The site on this ABM domain-containing protein from Pseudomonas poses a mixed chemical problem. Its helices and strands present aromatic and aliphatic side chains alongside polar groups and exposed backbone, so an antibody Fv has to cover the greasy parts without stranding the polar atoms it takes away from water.

Target sequence: MLVSAINTVEIHANQGRSNEVGTRLPRMLDVLNSTTPCVAYTFTASKHDNASWIVSGYWQSETQMQAHFSHPELTGFMELLWSGAISHIQFNSFVVDANEVT

Starting Fv: VH: QVQLVQSGAEVKKPGASVKVSCKAFGYTFTNYFMHWVRQAPGQGLEWVGWILPSINWKNYAQKFQGRVTMTRDTSISTAYMELSRLRSDDTAVYYCARLTISNNAPDDGAYWGQGTMVTVSS VL: DIQMTQSPSSVSASVGDRVTIACRASQSVGSFFNWYQQRPGKAPQLLIYAASNLQSGVPSRFSGSGSGTDFTLTINSLQPEDFATYYCQQGKGLPYTFGGGTKLEIK

Predicted complex (target, then binder):
């Protein structure tokens, strides 16, 4: 499948909360993978501190990516912050232009 | 130095729409939520909603759903709030604000625009 | 919605007095809790963030305490420039909500 857009969520767990975050993230991503038209939603744990993750959503179109930002599960990332499980959250998005590959 | 500069006062008739702008200076506009908060004359503060400019992510308080639209132009570091189908009880000062949500320390504190008076009268 | 109940709604005090303002959340907000000062005709300004931390440039006579549901703003040795309305605000959940305000009048 061709990927044309990517969104990311960078998160850092509070001290002593890394296992909790690592347990909750897969469940949240299962919901996003099953309820959105994404190519995939994945995460990668940082090996620097065992307390940081990059969550990535992959999309066939920017339109599909933008539409999913209204999905209730995105509020789930803010609930990690509100519960005190994480101390930092940052959202980004990127568009891959196929004409720019050359 | 962080600064939020809003558009000028507006006088509108019931049923019209208003669009308030908020230009950001002194920080990376796309990295922080921009909040909109209103205050009716002699009343307290009411949260209208937020926008995260980096991904165009929006949340509105339920009472404004269907009437408010928050947008941004990242090329000029400007956020907008448009409120439609205005009624007299929408008369208020509308603030844009960068509010802290961290329980550790705000990165650069909280910053408010100067406010935009919107008056709705027949 | 998380309701923020602020008391008293107004208080009259003299320069040099100690003033205490209370705020209660309808459910726990942890430390996602701020105090703002609003002078007449001006935008609100942050005084206290995360329940107890003084914002840079705020005089040390201001202090905040509490966690969970019960929060207090204290002003020690009240000064004439402290005439303002004070608002509490929770940042735990959407919609963000503010207390009804406390108007502080200087005798």
């Amino acid at each position: 499948m061709l990927v044309s857009a990517i969104n990311t969520v960078e998160i850092h767990a509070n001290q002593g909360r890394s296992n909790e975050v690592g347990t909750r993230l897969p469940r949240m991503l299962d919901v996003l993978n099953s309820t959105t038209p994404c190519v995939a939603y994945t995460f990668t744990a940082s090996k620097h501190d065992n307390a940081s993750w990059i969550v990535s959503g992959y999309w066939q179109s920017e339109t599909q990516m933008q539409a999913h930002f209204s999905h209730p599960e995105l509020t789930g990332f803010m609930e990690l912050l509100w519960s005190g499980a994480i101390s930092h959250i940052q959202f980004n998005s990127f568009v891959v232009d196929a004409n720019e590959v050359t | 130095q962080v600064q939020l500069v809003q558009s000028g006062a507006e006088v509108k008739k019931p049923g019209a729409s208003v669009k308030v702008s908020c230009k950001a200076f002194g920080y990376t506009f796309t990295n922080y939520f921009m909040h909109w908060v209103r205050q009716a004359p002699g009343q307290g503060l009411e949260w209208v909603g937020w926008i995260l400019p980096s991904i165009n992510w929006k949340n509105y308080a339920q009472k404004f759903q269907g009437r408010v639209t928050m947008t941004r132009d990242t090329s000029i570091s400007t956020a907008y709030m448009e409120l439609s189908r205005l009624r007299s009880d929408d008369t208020a000062v509308y603030y844009c604000a960068r509010l802290t949500i961290s329980n550790n320390a705000p990165d650069d504190g909280a910053y408010w625009g100067q406010g935009t008076m919107v008056t709705v009268s027949s | 919605d998380i309701q923020m109940t602020q008391s008293p709604s107004s208080v009259s005090a003299s320069v040099g007095d100690r003033v205490t303002i209370a705020c209660r959340a309808s459910q726990s907000v942890g430390s996602f809790f701020n105090w703002y000062q609003q002078r007449p005709g001006k935008a609100p300004q942050l005084l206290i963030y995360a329940a107890s931390n003084l914002q840079s440039g705020v005089p040390s006579r201001f202090s905040g305490s509490g966690s969970g549901t019960d929060f207090t703003l204290t002003i020690n040795s009240l000064q004439p420039e402290d005439f303002a309305t004070y608002y509490c605000q929770q940042g735990k959940g959407l919609p963000y909500t503010f207390g009804g305000g406390t108007k502080l009048e200087i005798k």

All structures and binding outcomes here are computed by a model that predicts structure, and none is measured experimentally. Binder residues are marked heavy or light, and the rest belong to the target. Numbering runs sequentially along each chain and follows no antibody scheme. Each candidate is made from, and compared with, the best design so far, called the reference.

## Candidate 1: heavy Ile55→Leu

With heavy Ile55→Leu in CDR-H2, predicted affinity decreases. The isoleucine rests against the target's Phe69, Phe91 and Asn92, where a helix meets a strand, while the leucine variant has no reliably modelled binding mode. The two side chains are isomers, so shape probably matters here as well as hydrophobicity. The starting design remains the reference.

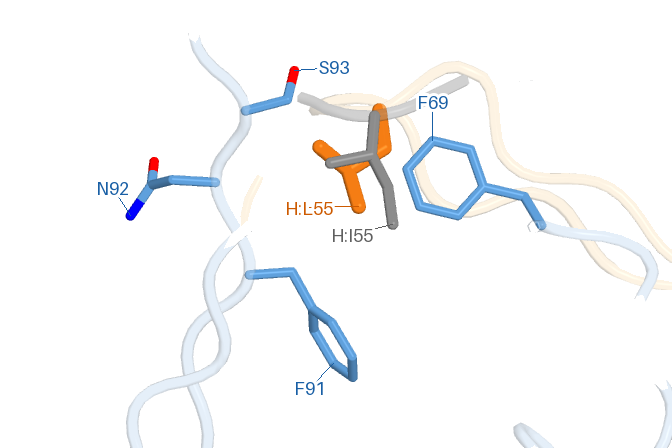
Heavy Ile55→Leu, with the old side chain in gray, the new one in orange, and target Phe69, Phe91, Asn92 and Ser93 in blue. Throughout, dashed lines are the polar contacts of just the one model drawn; the text goes by what most predictions agree on, which may be fewer bonds.

## Candidate 2: heavy Phe33→Ile

Heavy Phe33→Ile, in CDR-H1, ranks far lower and is dropped. The phenylalanine lies against Met78 on a target helix, and after the substitution the Fv cannot be placed with confidence. Methionine pairs well with aromatic rings, and a shorter, branched side chain may be unable to supply that flat surface.

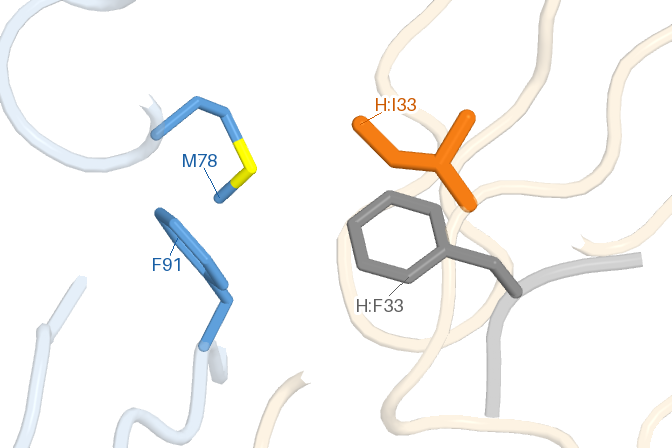
Heavy Phe33→Ile beside target Met78 and Phe91.

## Candidate 3: light Lys92→Arg

Predicted affinity increases with light Lys92→Arg in CDR-L3. The lysine only grazes the target's Trp82, whereas the arginine packs against it. Both are positively charged, so the gain plausibly comes from the flat guanidinium group, which suits an indole ring. This candidate becomes the reference.

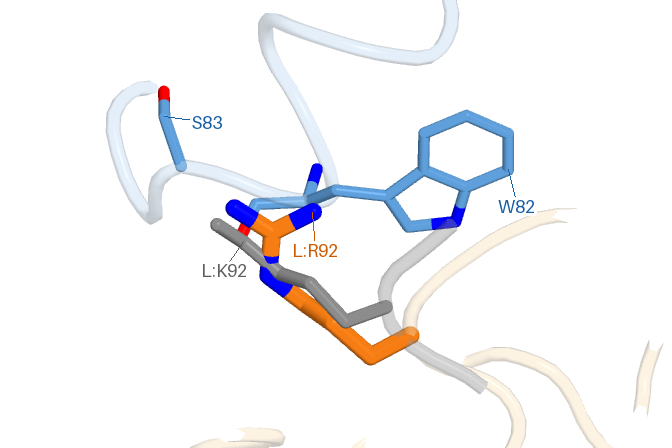
Light Lys92→Arg beside target Trp82 and Ser83.

## Candidate 4: light Arg92→Tyr

At the same position, light Arg92→Tyr ranks far lower. The arginine's contact with Trp82 gives way to a complex too uncertain to interpret. Tyrosine is also flat, which suggests that charge or flexibility is needed too. Arginine stays.

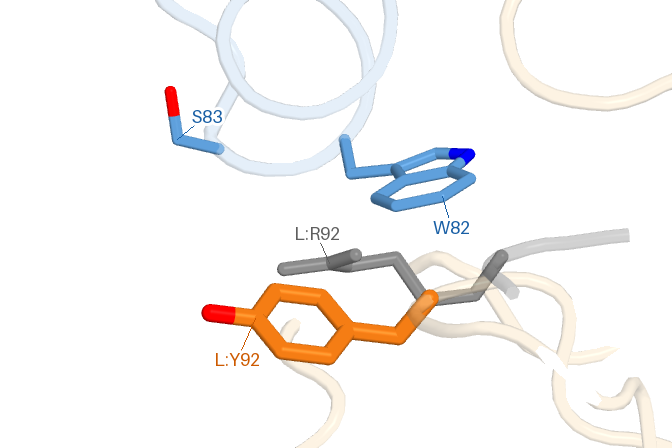
Light Arg92→Tyr with target Trp82 and Ser83.

## Candidate 5: light Leu94→Gln

Light Leu94→Gln, further along CDR-L3, decreases predicted affinity. The leucine sits against Trp82, but the glutamine finds no consistent partner on the target, and the binding pose shifts. A polar amide is probably a poorer cover for the indole than a hydrocarbon side chain. The reference keeps leucine.

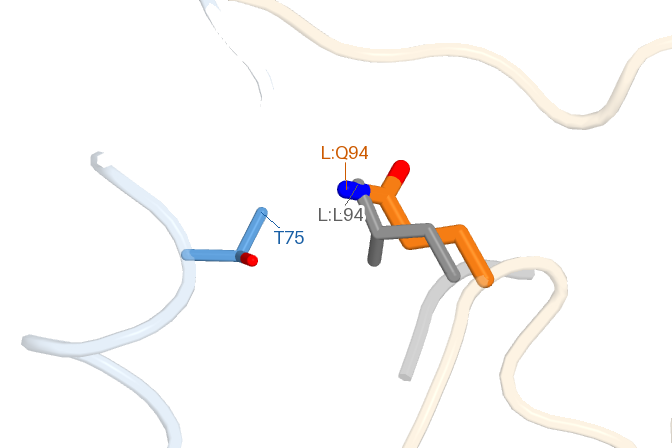
Light Leu94→Gln near target Thr75, with the old binder superimposed on the new pose.

## Candidate 6: heavy Trp57→Asn

Predicted affinity decreases sharply with heavy Trp57→Asn in CDR-H2. The tryptophan spans Phe69, Leu74, Met78 and Phe91, a hydrophobic patch built from both helix and strand. With asparagine, no dependable pose emerges, likely because a small polar group cannot cover so much nonpolar surface. The reference stands.

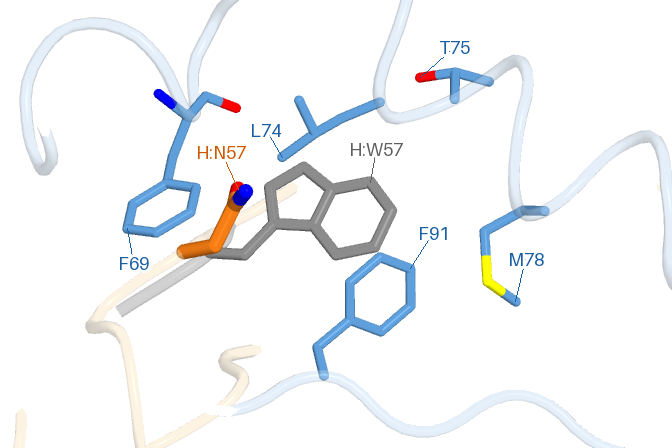
Heavy Trp57→Asn, overlaid on the reference pose, with target Phe69, Leu74, Thr75, Met78 and Phe91.

## Candidate 7: heavy Trp57→Val / light Arg92→Leu

The pair heavy Trp57→Val / light Arg92→Leu ranks far lower and is discarded. It removes both the indole on the hydrophobic patch and the guanidinium beside Trp82, leaving the Fv's placement uncertain. Simple hydrophobic replacements appear insufficient, though the loss cannot be divided between the two substitutions.

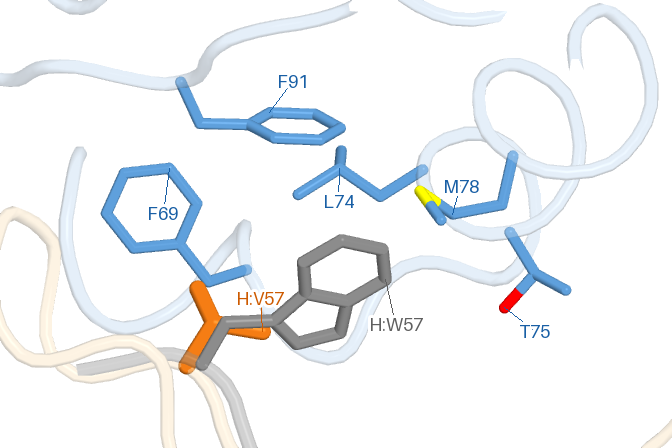
Heavy Trp57→Val, overlaid on the reference pose, with target Phe69, Leu74, Thr75, Met78 and Phe91.

## Candidate 8: heavy Asn56→Leu / heavy Trp57→Tyr

Heavy Asn56→Leu / heavy Trp57→Tyr brings a large decrease in predicted affinity. In the reference the asparagine merely brushes Gln66 while the tryptophan covers the patch, and the variant yields no trustworthy contacts. The smaller ring is the likelier cause, but the neighbouring leucine could also disturb the loop. Neither substitution is kept.

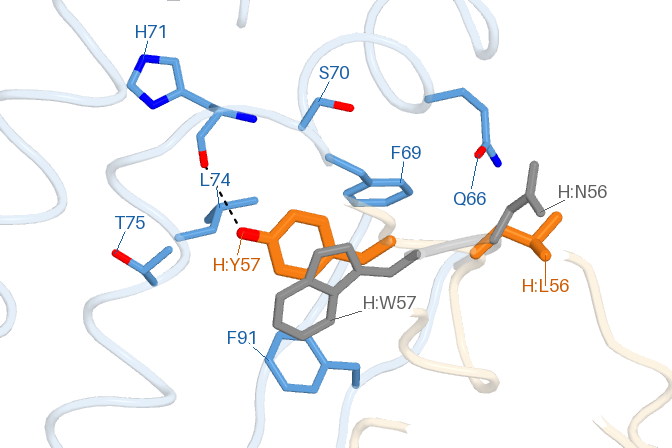
Heavy Asn56→Leu / heavy Trp57→Tyr among target residues including Gln66, Phe69, Leu74 and Phe91.

## Candidate 9: heavy Phe33→Tyr

Heavy Phe33→Tyr ranks far lower than the reference. The ring that meets Met78 gains only a hydroxyl, yet the model no longer settles on a complex. That hydroxyl may be crowded, or buried without a partner. Together with the isoleucine result, this points to a need for a plain nonpolar ring, and phenylalanine stays.

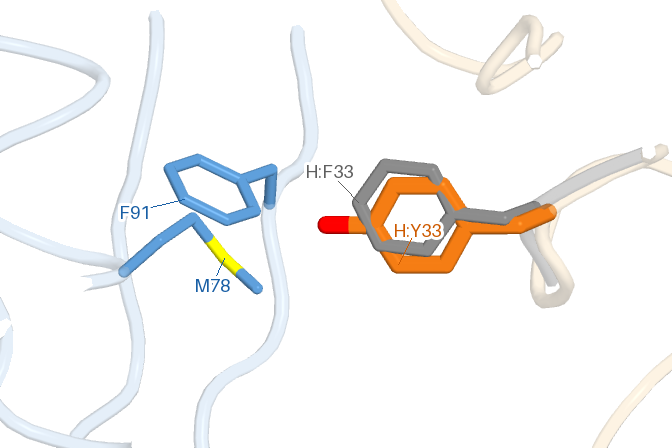
Heavy Phe33→Tyr, overlaid on the reference pose, with target Met78 and Phe91.

## Candidate 10: heavy Ile55→Trp

With heavy Ile55→Trp, predicted affinity increases greatly. In the reference, isoleucine contacts Phe69, Phe91, Asn92 and Ser93. Tryptophan keeps both phenylalanines, reaches Val9 and Leu74, and hydrogen-bonds to the backbone of Asn92. Where leucine only rearranges the same bulk, the indole seems to fill more of the space between helix and strand while offering a hydrogen-bond donor. This is the new reference.

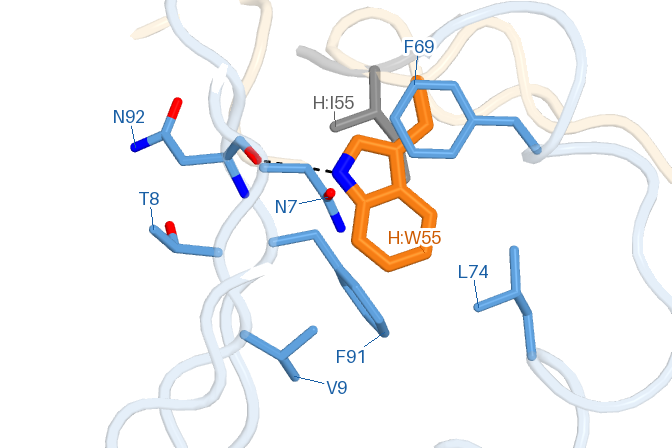
Heavy Ile55→Trp among target residues including Val9, Phe69, Leu74, Phe91 and Asn92.

## Candidate 11: light Phe32→Trp

Light Phe32→Trp, in CDR-L1, ranks higher and is carried forward. Either ring lies against Leu81 and Trp82, but the tryptophan adds a hydrogen bond to the backbone of Trp82. Its ring NH, which phenylalanine lacks, is a likely source of the gain.

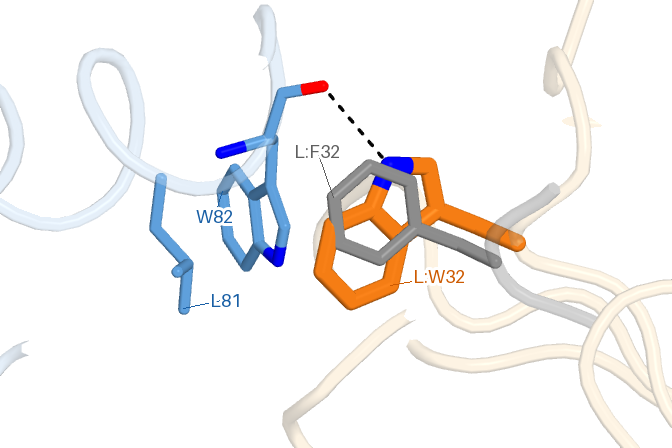
Light Phe32→Trp beside target Leu81 and Trp82.

## Candidate 12: heavy Trp55→Lys

Heavy Trp55→Lys decreases predicted affinity steeply. The tryptophan touches Val9, Phe69, Leu74, Phe91 and Asn92 and bonds to the Asn92 backbone, whereas the lysine variant has no convincing pose. Lysine is long and can donate hydrogen bonds, but it would presumably bring a charge into nonpolar surroundings without filling them. Tryptophan is retained.

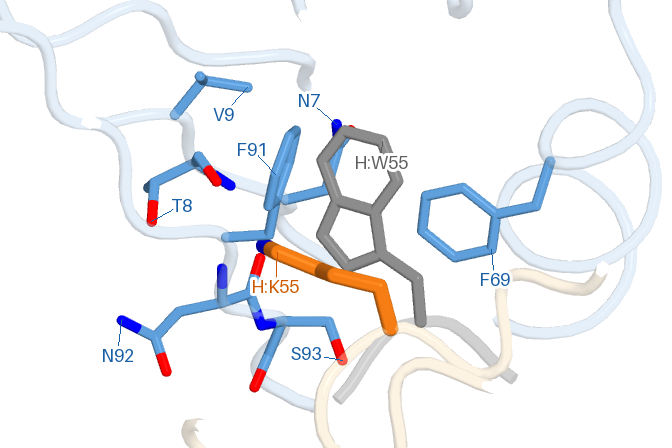
Heavy Trp55→Lys, overlaid on the reference pose, with target residues including Val9, Phe69, Phe91 and Asn92.

## Candidate 13: heavy Asn31→Thr / heavy Trp55→Thr

Heavy Asn31→Thr / heavy Trp55→Thr ranks far lower, leaving the reference unchanged. It replaces a CDR-H1 asparagine that hydrogen-bonds to Gln90 along with the indole between helix and strand, and the resulting complex is unreliable. Losing the tryptophan could be enough to explain this, so the asparagine's own importance remains open.

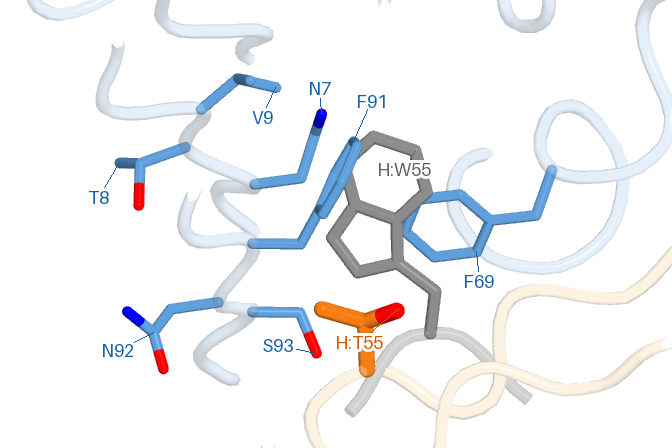
Heavy Trp55→Thr with target residues including Val9, Phe69, Phe91 and Asn92.

## Candidate 14: heavy Ile101→Leu / light Gly30→Thr

Predicted affinity increases with heavy Ile101→Leu / light Gly30→Thr. In CDR-H3, the isoleucine hardly reaches Leu81, while the leucine settles against it. In CDR-L1, the glycine has no persistent contact, and the threonine just skims Trp82. Closer packing on Leu81 is a reasonable explanation, but neither substitution is tested alone. Both enter the reference.

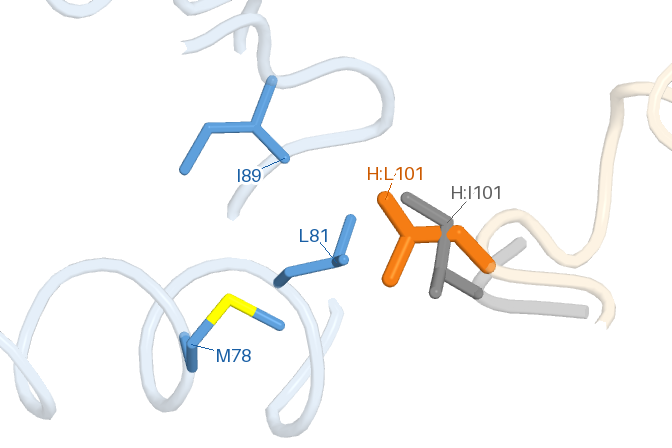
Heavy Ile101→Leu with target Met78, Leu81 and Ile89.

## Candidate 15: light Trp32→Phe

The reversion light Trp32→Phe ranks lower. Contact with Leu81 and Trp82 persists, but the ring's hydrogen bond to the Trp82 backbone disappears. Light Arg92 now bonds to that backbone and gives up its salt bridge with Glu79. The tryptophan, which is kept, may therefore help both by making the bond itself and by freeing the arginine to pair with the acid.

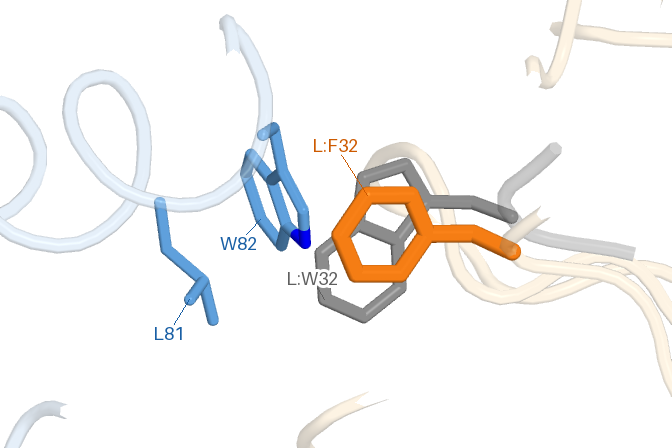
Light Trp32→Phe beside target Leu81 and Trp82.

## The resulting design

Candidate 14 is the best overall and ranks far higher than the start. It carries heavy Ile55→Trp / heavy Ile101→Leu / light Gly30→Thr / light Phe32→Trp / light Lys92→Arg, and its interface is predicted with confidence.

Final Fv: VH: QVQLVQSGAEVKKPGASVKVSCKAFGYTFTNYFMHWVRQAPGQGLEWVGWILPSWNWKNYAQKFQGRVTMTRDTSISTAYMELSRLRSDDTAVYYCARLTLSNNAPDDGAYWGQGTMVTVSS VL: DIQMTQSPSSVSASVGDRVTIACRASQSVTSWFNWYQQRPGKAPQLLIYAASNLQSGVPSRFSGSGSGTDFTLTINSLQPEDFATYYCQQGRGLPYTFGGGTKLEIK

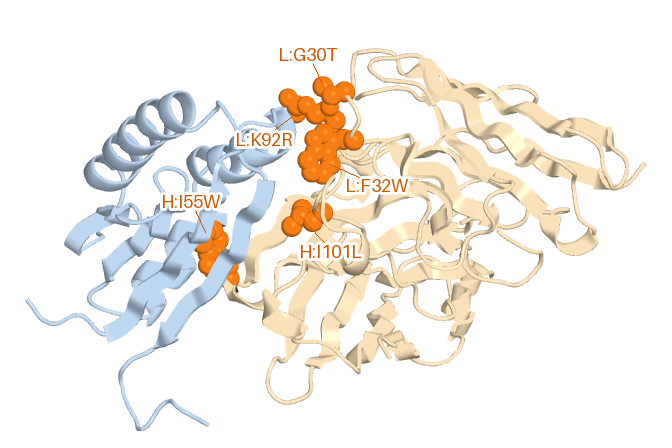
The whole final complex, with the target in pale blue, the binder in pale orange, and side chains that differ from the start as orange spheres.

## What this target wants from a binder

The predictions favor large aromatic side chains over the patch around Phe69, Leu74, Met78 and Phe91. Heavy Trp55 and heavy Trp57 cover it and, in the final model, hydrogen-bond to the backbones of Asn92 and Phe69 respectively. Beside them, heavy position 33 does best with phenylalanine against Met78.

Around Leu81 and Trp82, the favored arrangement is light Trp32 for packing and a backbone hydrogen bond, light Leu94 for nonpolar cover, and light Arg92 for contact with Trp82 and a salt bridge to Glu79. Heavy Leu101 and light Thr30 are supported only as a pair.

The predictions disfavor small or charged replacements for the heavy-chain tryptophans at 55 and 57, a polar side chain at light 94, and tyrosine at heavy 33 or light 92. Even conservative swaps can cost predicted affinity. The clearest gains come from side chains that keep the hydrophobic contact while adding a hydrogen bond to the target's backbone.